The target is a Roadblock/LAMTOR2 domain-containing protein from Hymenobacter.

Target sequence: MNIMAAANGTRPQRPGSVRLVLNHEALIASKIPLVKIEKVIKEVFDQLPALTTVAVVEVATGNCLAHLSRRRGFDPAAAAAHHAETVRQQQQALAAGPIRGERLEDILIPLRKQLSLIRLAKSGQWFVLLTVKTQDTNLALAREILKSIIA

Starting minibinder: MIEIRIDENFNEYVEQTGSGYSEELIKEVMDVALKIFFAMKAGEDLEDLYEELIEILRKYLDNVGIRREEKKDENGRVIKLRIRIWLKKKN

The predicted pose of the binder on its target:
């Protein structure tokens, strides 16, 4: 066995986990085109191999319409509802402020081991919640990828 | 193991655990699982999509087990689905 084949063939792959969840009732109620939600999930998974989770969340309801996770045991519904409330509060603050035409685009929530990135759709009606390990992520790249995926 | 589940509320779960599955395989499985989700929601026949899944598995894997469990309503519509895929040991 040559050394290159042995290294490729004998190196154990780390046990992995990928879980995709689609919430049918919330998807129908949201009236957001399902093809957009599918595109977001697939492109984030393809372009950000270091992601921990990604969720698509409706702002008004806090409903998690879909999520993908590389982490077992994660329940995105509670996190999604809390982040939607944060988004609503920031949108309300902007609407009450003196600057017209401003629109919330991103929220960054850096923690010691985890970074959450919220990117709103241009409509302001839904957002992507991306969660990554702080050590494993090029933040600028992650932001540009989300911007390109979300119109 | 790879598992595709769609429950009676049409929530879909696509999960991979363990090793031996490339990222490219997982991406293609997720694509077919989404097609199955939409076809099931529409009440469409799923057999062509099951064949597509099998072709994907053959493209990436040599020796796999697959088990499909369906629950149907009184009209024959699939309302719950579980597909399990695992790597078989070599003899």
């Amino acid at each position: 066995m040559n050394i290159m084949a042995a290294a490729n063939g004998t190196r154990p792959q780390r046990p992995g986990s990928v879980r995709l969840v689609l919430n049918h009732e919330a998807l129908i109620a949201s009236k957001i085109p399902l093809v957009k939600i599918e595109k977001v999930i697939k492109e984030v998974f393809d372009q950000l191999p270091a992601l921990t989770t990604v969720a698509v969340v409706e702002v008004a309801t806090g409903n998690c319409l879909a999520h993908l996770s590389r982490r077992r045991g994660f329940d995105p519904a509670a996190a999604a509802a809390h982040h939607a409330e944060t988004v609503r509060q920031q949108q309300q603050a902007l609407a009450a402020g003196p600057i017209r035409g401003e629109r919330l685009e991103d929220i960054l929530i850096p923690l010691r081991k985890q970074l959450s990135l919220i990117r709103l759709a241009k409509s302001g009606q839904w957002f992507v919640l991306l969660t990554v390990k702080t050590q494993d992520t090029n933040l600028a790249l992650a932001r540009e990828i989300l911007k390109s995926i979300i119109a | 193991m790879i598992e595709i589940r769609i429950d009676e509320n049409f929530n879909e779960y696509v999960e991979q655990t363990g090793s031996g599955y490339s990222e490219e395989l997982i991406k293609e499985v997720m694509d077919v699982a989404l097609k199955i989700f939409f076809a099931m929601k529409a009440g469409e026949d799923l057999e062509d999509l099951y064949e597509e899944l099998i072709e994907i598995l053959r493209k990436y894997l040599d020796n796999v087990g697959i088990r499909r469990e369906e629950k149907k309503d009184e009209n024959g519509r699939v309302i719950k689905l579980r597909i399990r895929i695992w790597l078989k040991k070599k003899n």

All structures and binding effects described here are computed predictions, not measurements.

What does E12L, in the binder's second strand, do?

Result: Computed binding goes up, and this candidate becomes the parent for further replacements. Both residues pair their backbone with target L22 and rest against it, but leucine probably suits that nonpolar neighbor better than a charged glutamate does.

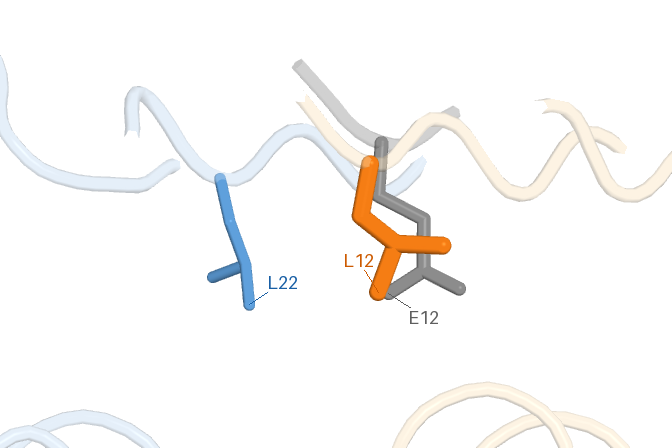
E12L beside target L22, with the old side chain gray, the new one orange and the target blue. Each close-up shows one of several predicted models, with close polar atoms joined by dashes; the description keeps to bonds found in a majority of the models.

How does M30D, in the binder's first helix, fare?

Result: Computed binding goes down sharply, so the parent stays. Methionine lies against target L20, F45 and L68, whereas aspartate touches V18 in a different binding pose. A short, charged side chain is probably costly to bury in this hydrophobic patch.

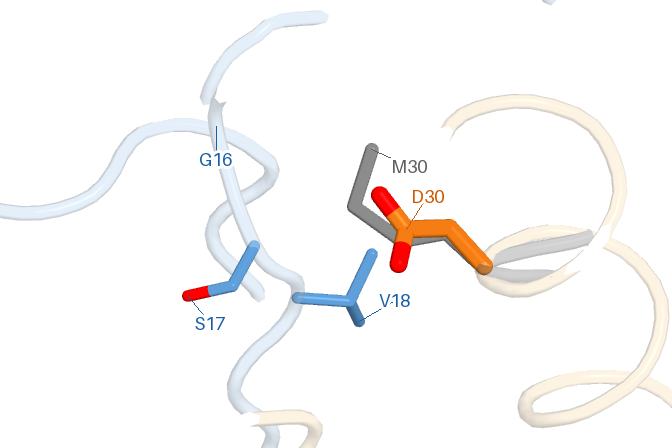
M30D near target G16, S17 and V18, with the old binder superimposed on the new pose.

What follows from F38R, farther along that helix?

Result: The replacement is computed to be favorable and is kept. Arginine preserves the contact with target L34 and forms a salt bridge with target E38. A long, flexible side chain may fit this partly charged surface better than a rigid ring.

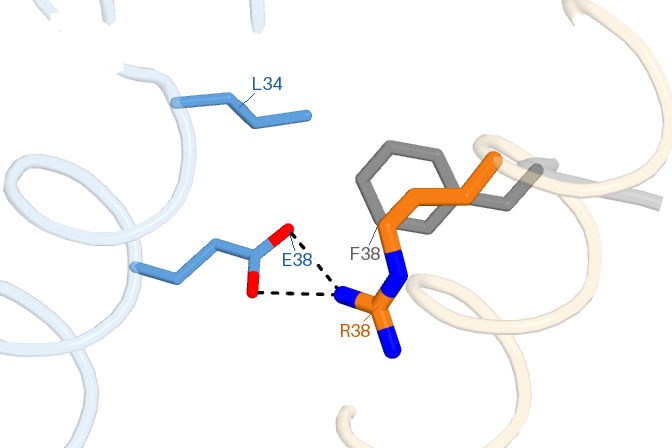
F38R with target L34 and E38.

What about K41I, a helical turn later?

Result: Computed binding goes up, and I41 joins the parent. Both side chains touch target H24, so the contacts alone do not explain the gain; a compact, uncharged group may sit better against the histidine.

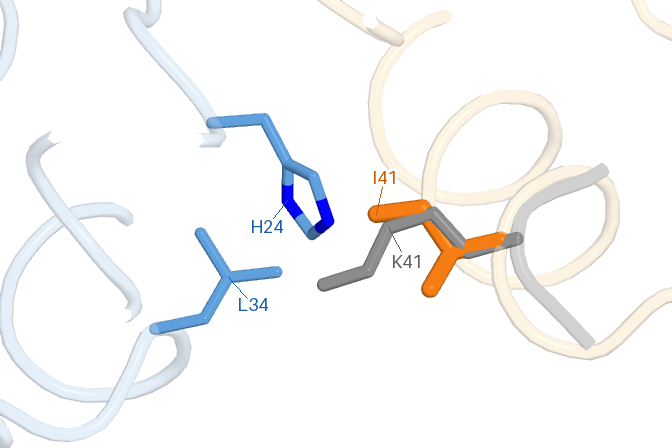
K41I with target H24 and I28.

How do F10N in the strand and E23W and R38D in the helix perform together?

Result: The combination is computed to be unfavorable and is dropped. Binder N10 still touches target H24, while W23 trades a salt bridge with target R70 for packing against F45 and R70. Binder D38 loses contact with target L34 and puts a negative charge near target E38. Repulsion and lost charge pairing are plausible causes, though this candidate cannot separate them.

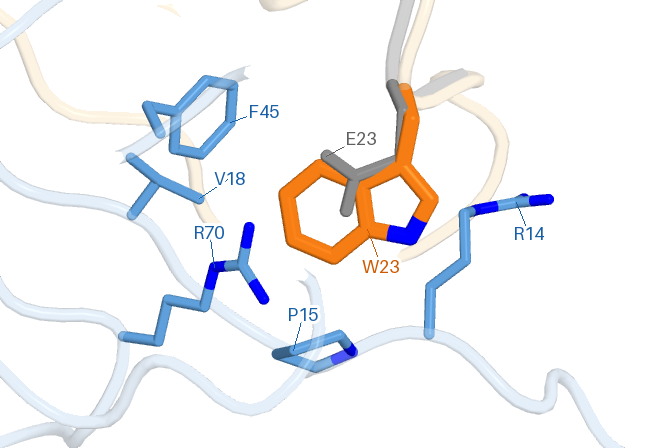
E23W among target R14, P15, V18, F45 and R70.

What is the effect of S19D, in the loop between strand and helix?

Result: Computed binding is about the same, and S19 stays. Neither residue makes a lasting contact with the target, which probably explains the indifference.

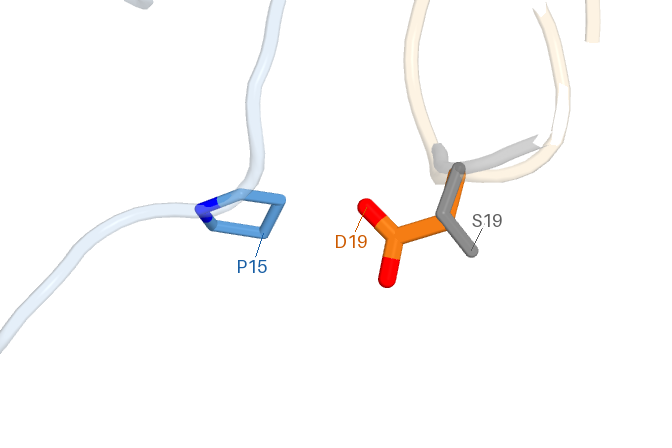
S19D with target P15.

What happens with I41F in the helix?

Result: Computed binding goes down, so the parent retains isoleucine. Phenylalanine also touches target H24, which suggests that size or shape matters here beyond simply being nonpolar.

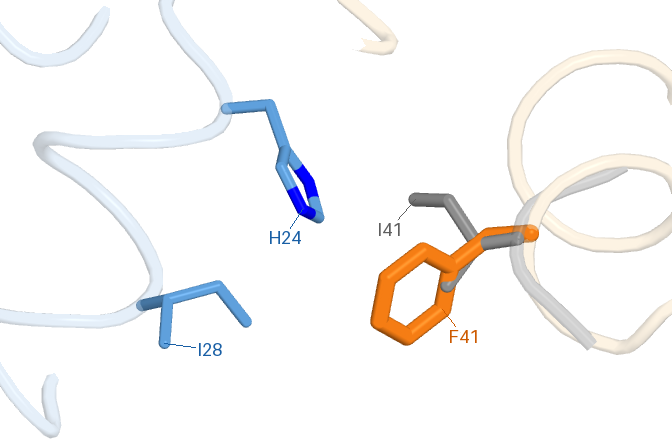
I41F with target H24 and I28.

What comes of Y13E and V14W in the strand, with L34Y in the helix?

Result: This candidate is computed to be unfavorable and is set aside. Binder E13 adds a salt bridge with target R19, W14 keeps its backbone pairing and reaches target V18, and Y34 exchanges target K42 for L20. Binder I26 meanwhile loses target V18. The larger rings may crowd the interface, but no single replacement can be blamed.

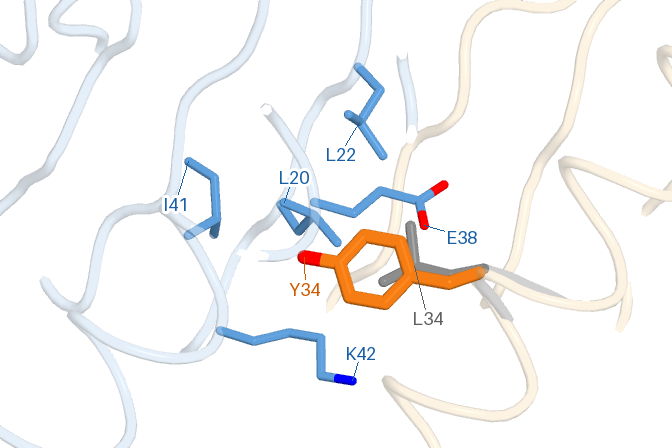
L34Y among target L20, L22, E38, I41 and K42.

How does a candidate with F10Y in the strand and E23N and I26L in the helix compare?

Result: Computed binding goes down, leaving the parent unchanged. Binder Y10 still meets target H24, and L26 still meets target V18 and F45. Binder N23 touches F45 too, but offers target R70 a hydrogen bond in place of a salt bridge. That lost charge pair may contribute, as may the altered shapes.

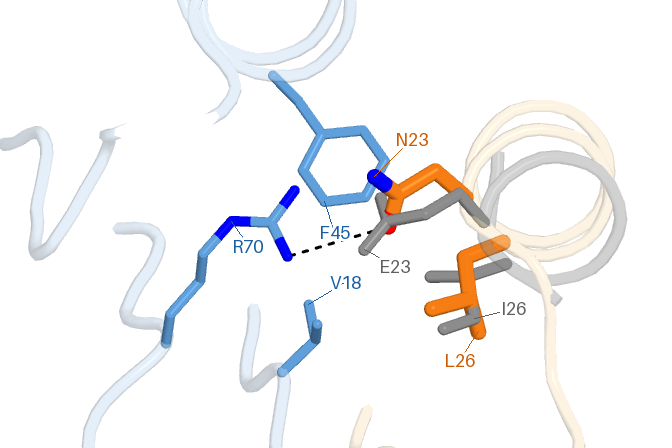
I26L and E23N with target V18, F45 and R70.

What do G18M in the loop and K27N and D31Y in the helix do together?

Result: They are computed to be strongly unfavorable, and none is kept. Binder position 18 only grazes target G16 either way. The salt bridge from binder K27 to target D46 becomes a hydrogen bond, and that from binder D31 to target K42 gives way to packing. Losing these charge pairs could be costly, but so could losing glycine's flexibility.

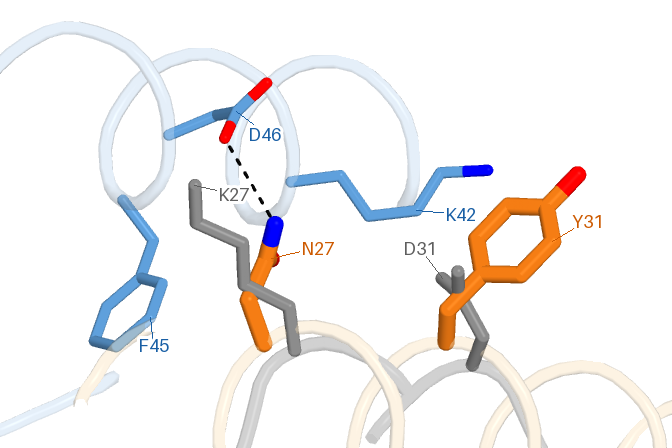
K27N and D31Y with target K42, F45 and D46.

Where does L34M in the helix lead?

Result: Computed binding holds about level, and the parent stands. Methionine keeps leucine's contacts with target L22, E38 and K42 and also reaches L20, so an added contact need not bring a predicted gain.

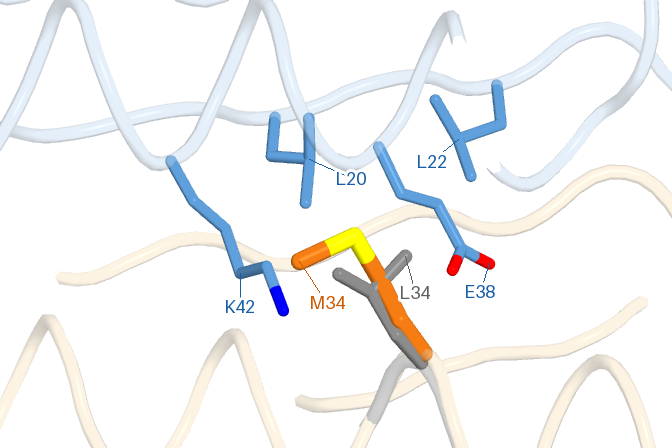
L34M with target L20, L22, E38 and K42.

How do Q16K in the strand and L34I and F37Y in the helix fare together?

Result: Computed binding goes up, and all three enter the parent. Binder K16 keeps the backbone pairing with target V18, while its other hydrogen bond moves from the backbone of V18 to that of target G16. Binder I34 keeps target E38 and gains L20, giving up L22 and K42. Binder Y37 retains the ring's contacts with target L22, H24 and L34 and adds a hydrogen bond to H24. The new hydroxyl may help, but the credit belongs to the set.

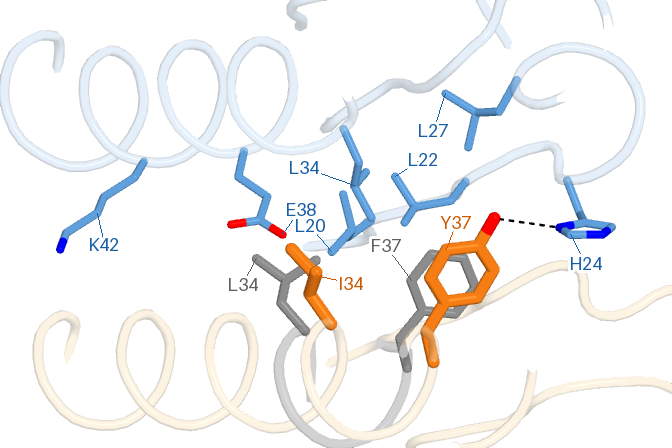
F37Y and L34I among target L20, L22, H24, L27, L34, E38 and K42.

What does K27Q in the helix do?

Result: Computed binding hardly moves, and K27 stays. Glutamine touches target K42, giving up the contact with F45 and the salt bridge with D46. That bridge therefore seems dispensable here, and its loss alone is unlikely to explain the large drop in the candidate containing K27N.

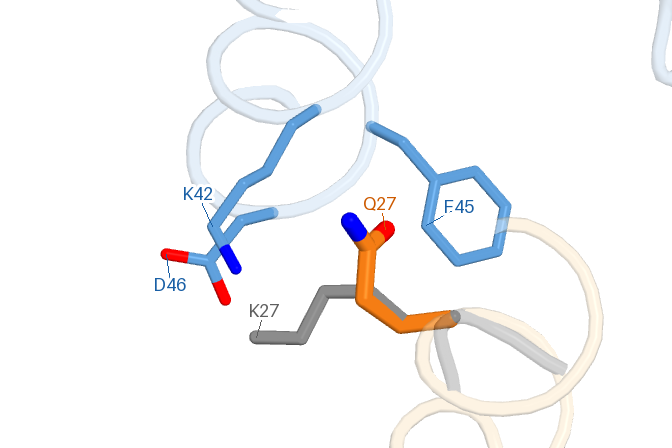
K27Q with target K42, F45 and D46.

What happens when the strand replacement F10N is made alone?

Result: It is computed to be roughly neutral and is not adopted. Asparagine rests against target H24 as phenylalanine does. Although the parent has since changed, this points toward E23W, R38D or both as the source of the earlier combined loss.

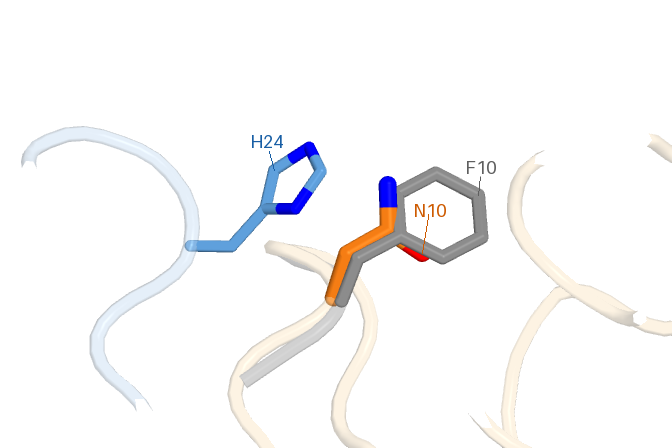
F10N with target H24.

How does R38M in the helix compare?

Result: Computed binding is essentially unchanged, so R38 remains. Methionine keeps the contact with target L34 without a salt bridge to target E38. Arginine's advantage over phenylalanine may thus owe more to its flexible shape than to its charge.

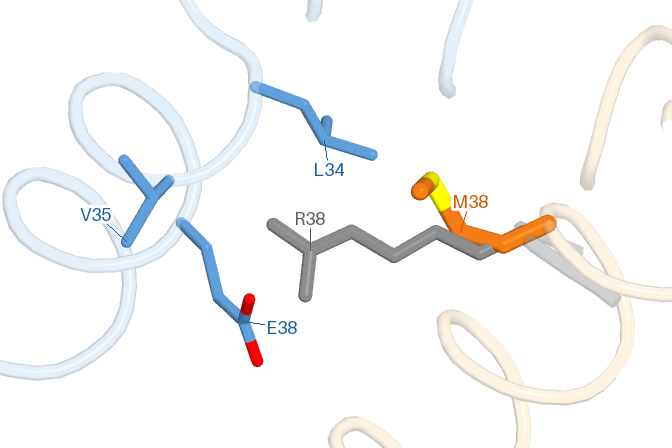
R38M with target L34, V35 and E38.

What follows from E15F in the strand with I34L and R38F in the helix?

Result: Computed binding goes down, and the parent is retained. Binder F15 lies against target R19 as glutamate did, binder L34 exchanges target L20 for K42, and F38 touches target E38 without a salt bridge. Binder E23 also loses target F45, and Y37 loses target L34. R38F reverses an earlier gain and is a likely contributor, though it is not isolated here.

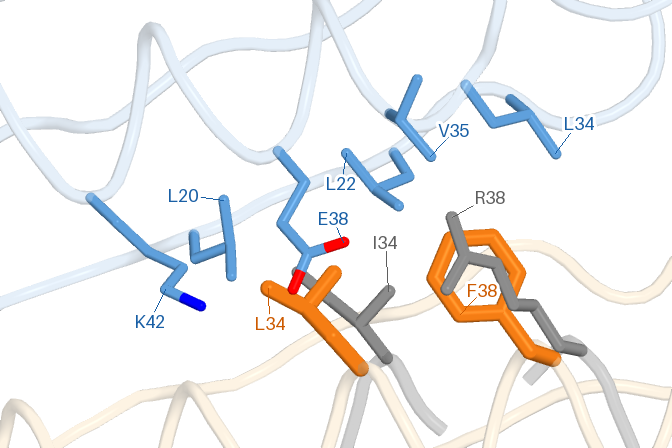
I34L and R38F among target L20, L22, L34, V35, E38 and K42.

What is the effect of K16T in the strand?

Result: Computed binding stays about the same, and K16 is kept. Threonine preserves the backbone pairing with target V18 and hydrogen-bonds to that residue's backbone instead of target G16's. Lysine seems unnecessary, hinting that L34I, F37Y or both drove the gain they shared with Q16K.

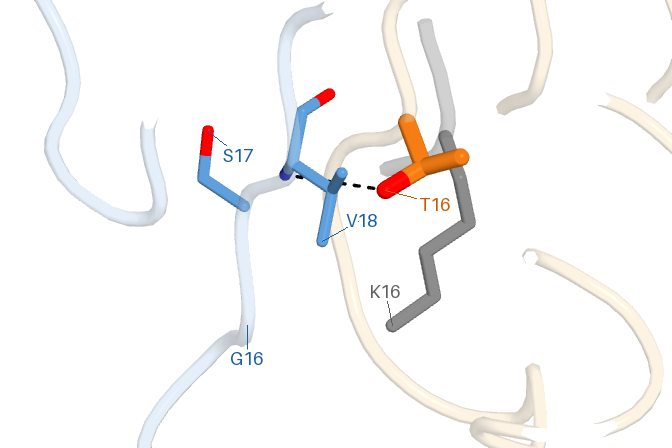
K16T with target G16, S17 and V18.

The best candidate overall carries E12L, Q16K, L34I, F37Y, F38R and K41I. Its computed binding is far above the starting design's, and its interface is predicted with confidence.

Final sequence: MIEIRIDENFNLYVEKTGSGYSEELIKEVMDVAIKIYRAMIAGEDLEDLYEELIEILRKYLDNVGIRREEKKDENGRVIKLRIRIWLKKKN

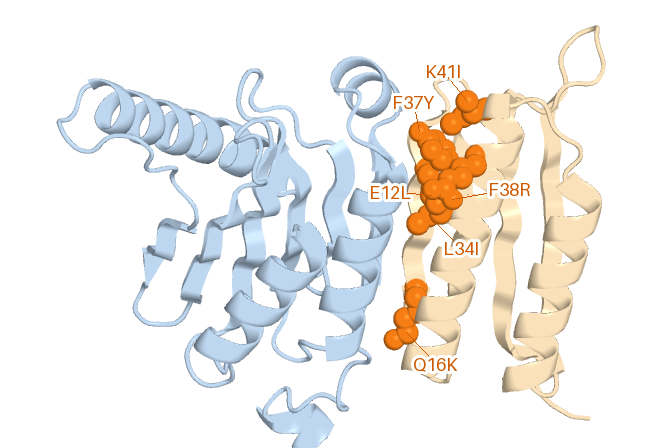
The final complex, with the target pale blue, the binder pale orange and side chains that differ from the start as orange spheres.

The predictions favor a binder strand whose positions 12, 14 and 16 pair backbones with target L22, L20 and V18, with leucine preferred over glutamate at 12. Alongside it, they favor a helix presenting nonpolar I26, M30 and I34 to the patch formed by target V18, L20 and F45. Near target H24 and L34, the best binder has tyrosine at 37, a long, flexible side chain at 38 and compact isoleucine at 41. Acidic residues at binder 23 and 31 appear worth keeping near target R70 and K42, although they were only changed in combinations.

Binder positions 10, 16, 19 and 27 tolerate the polar replacements tried singly. The predictions disfavor aspartate at 30 and phenylalanine at 38 or 41 and, less certainly, a negative charge at 38 or bulky rings at 14 and 34.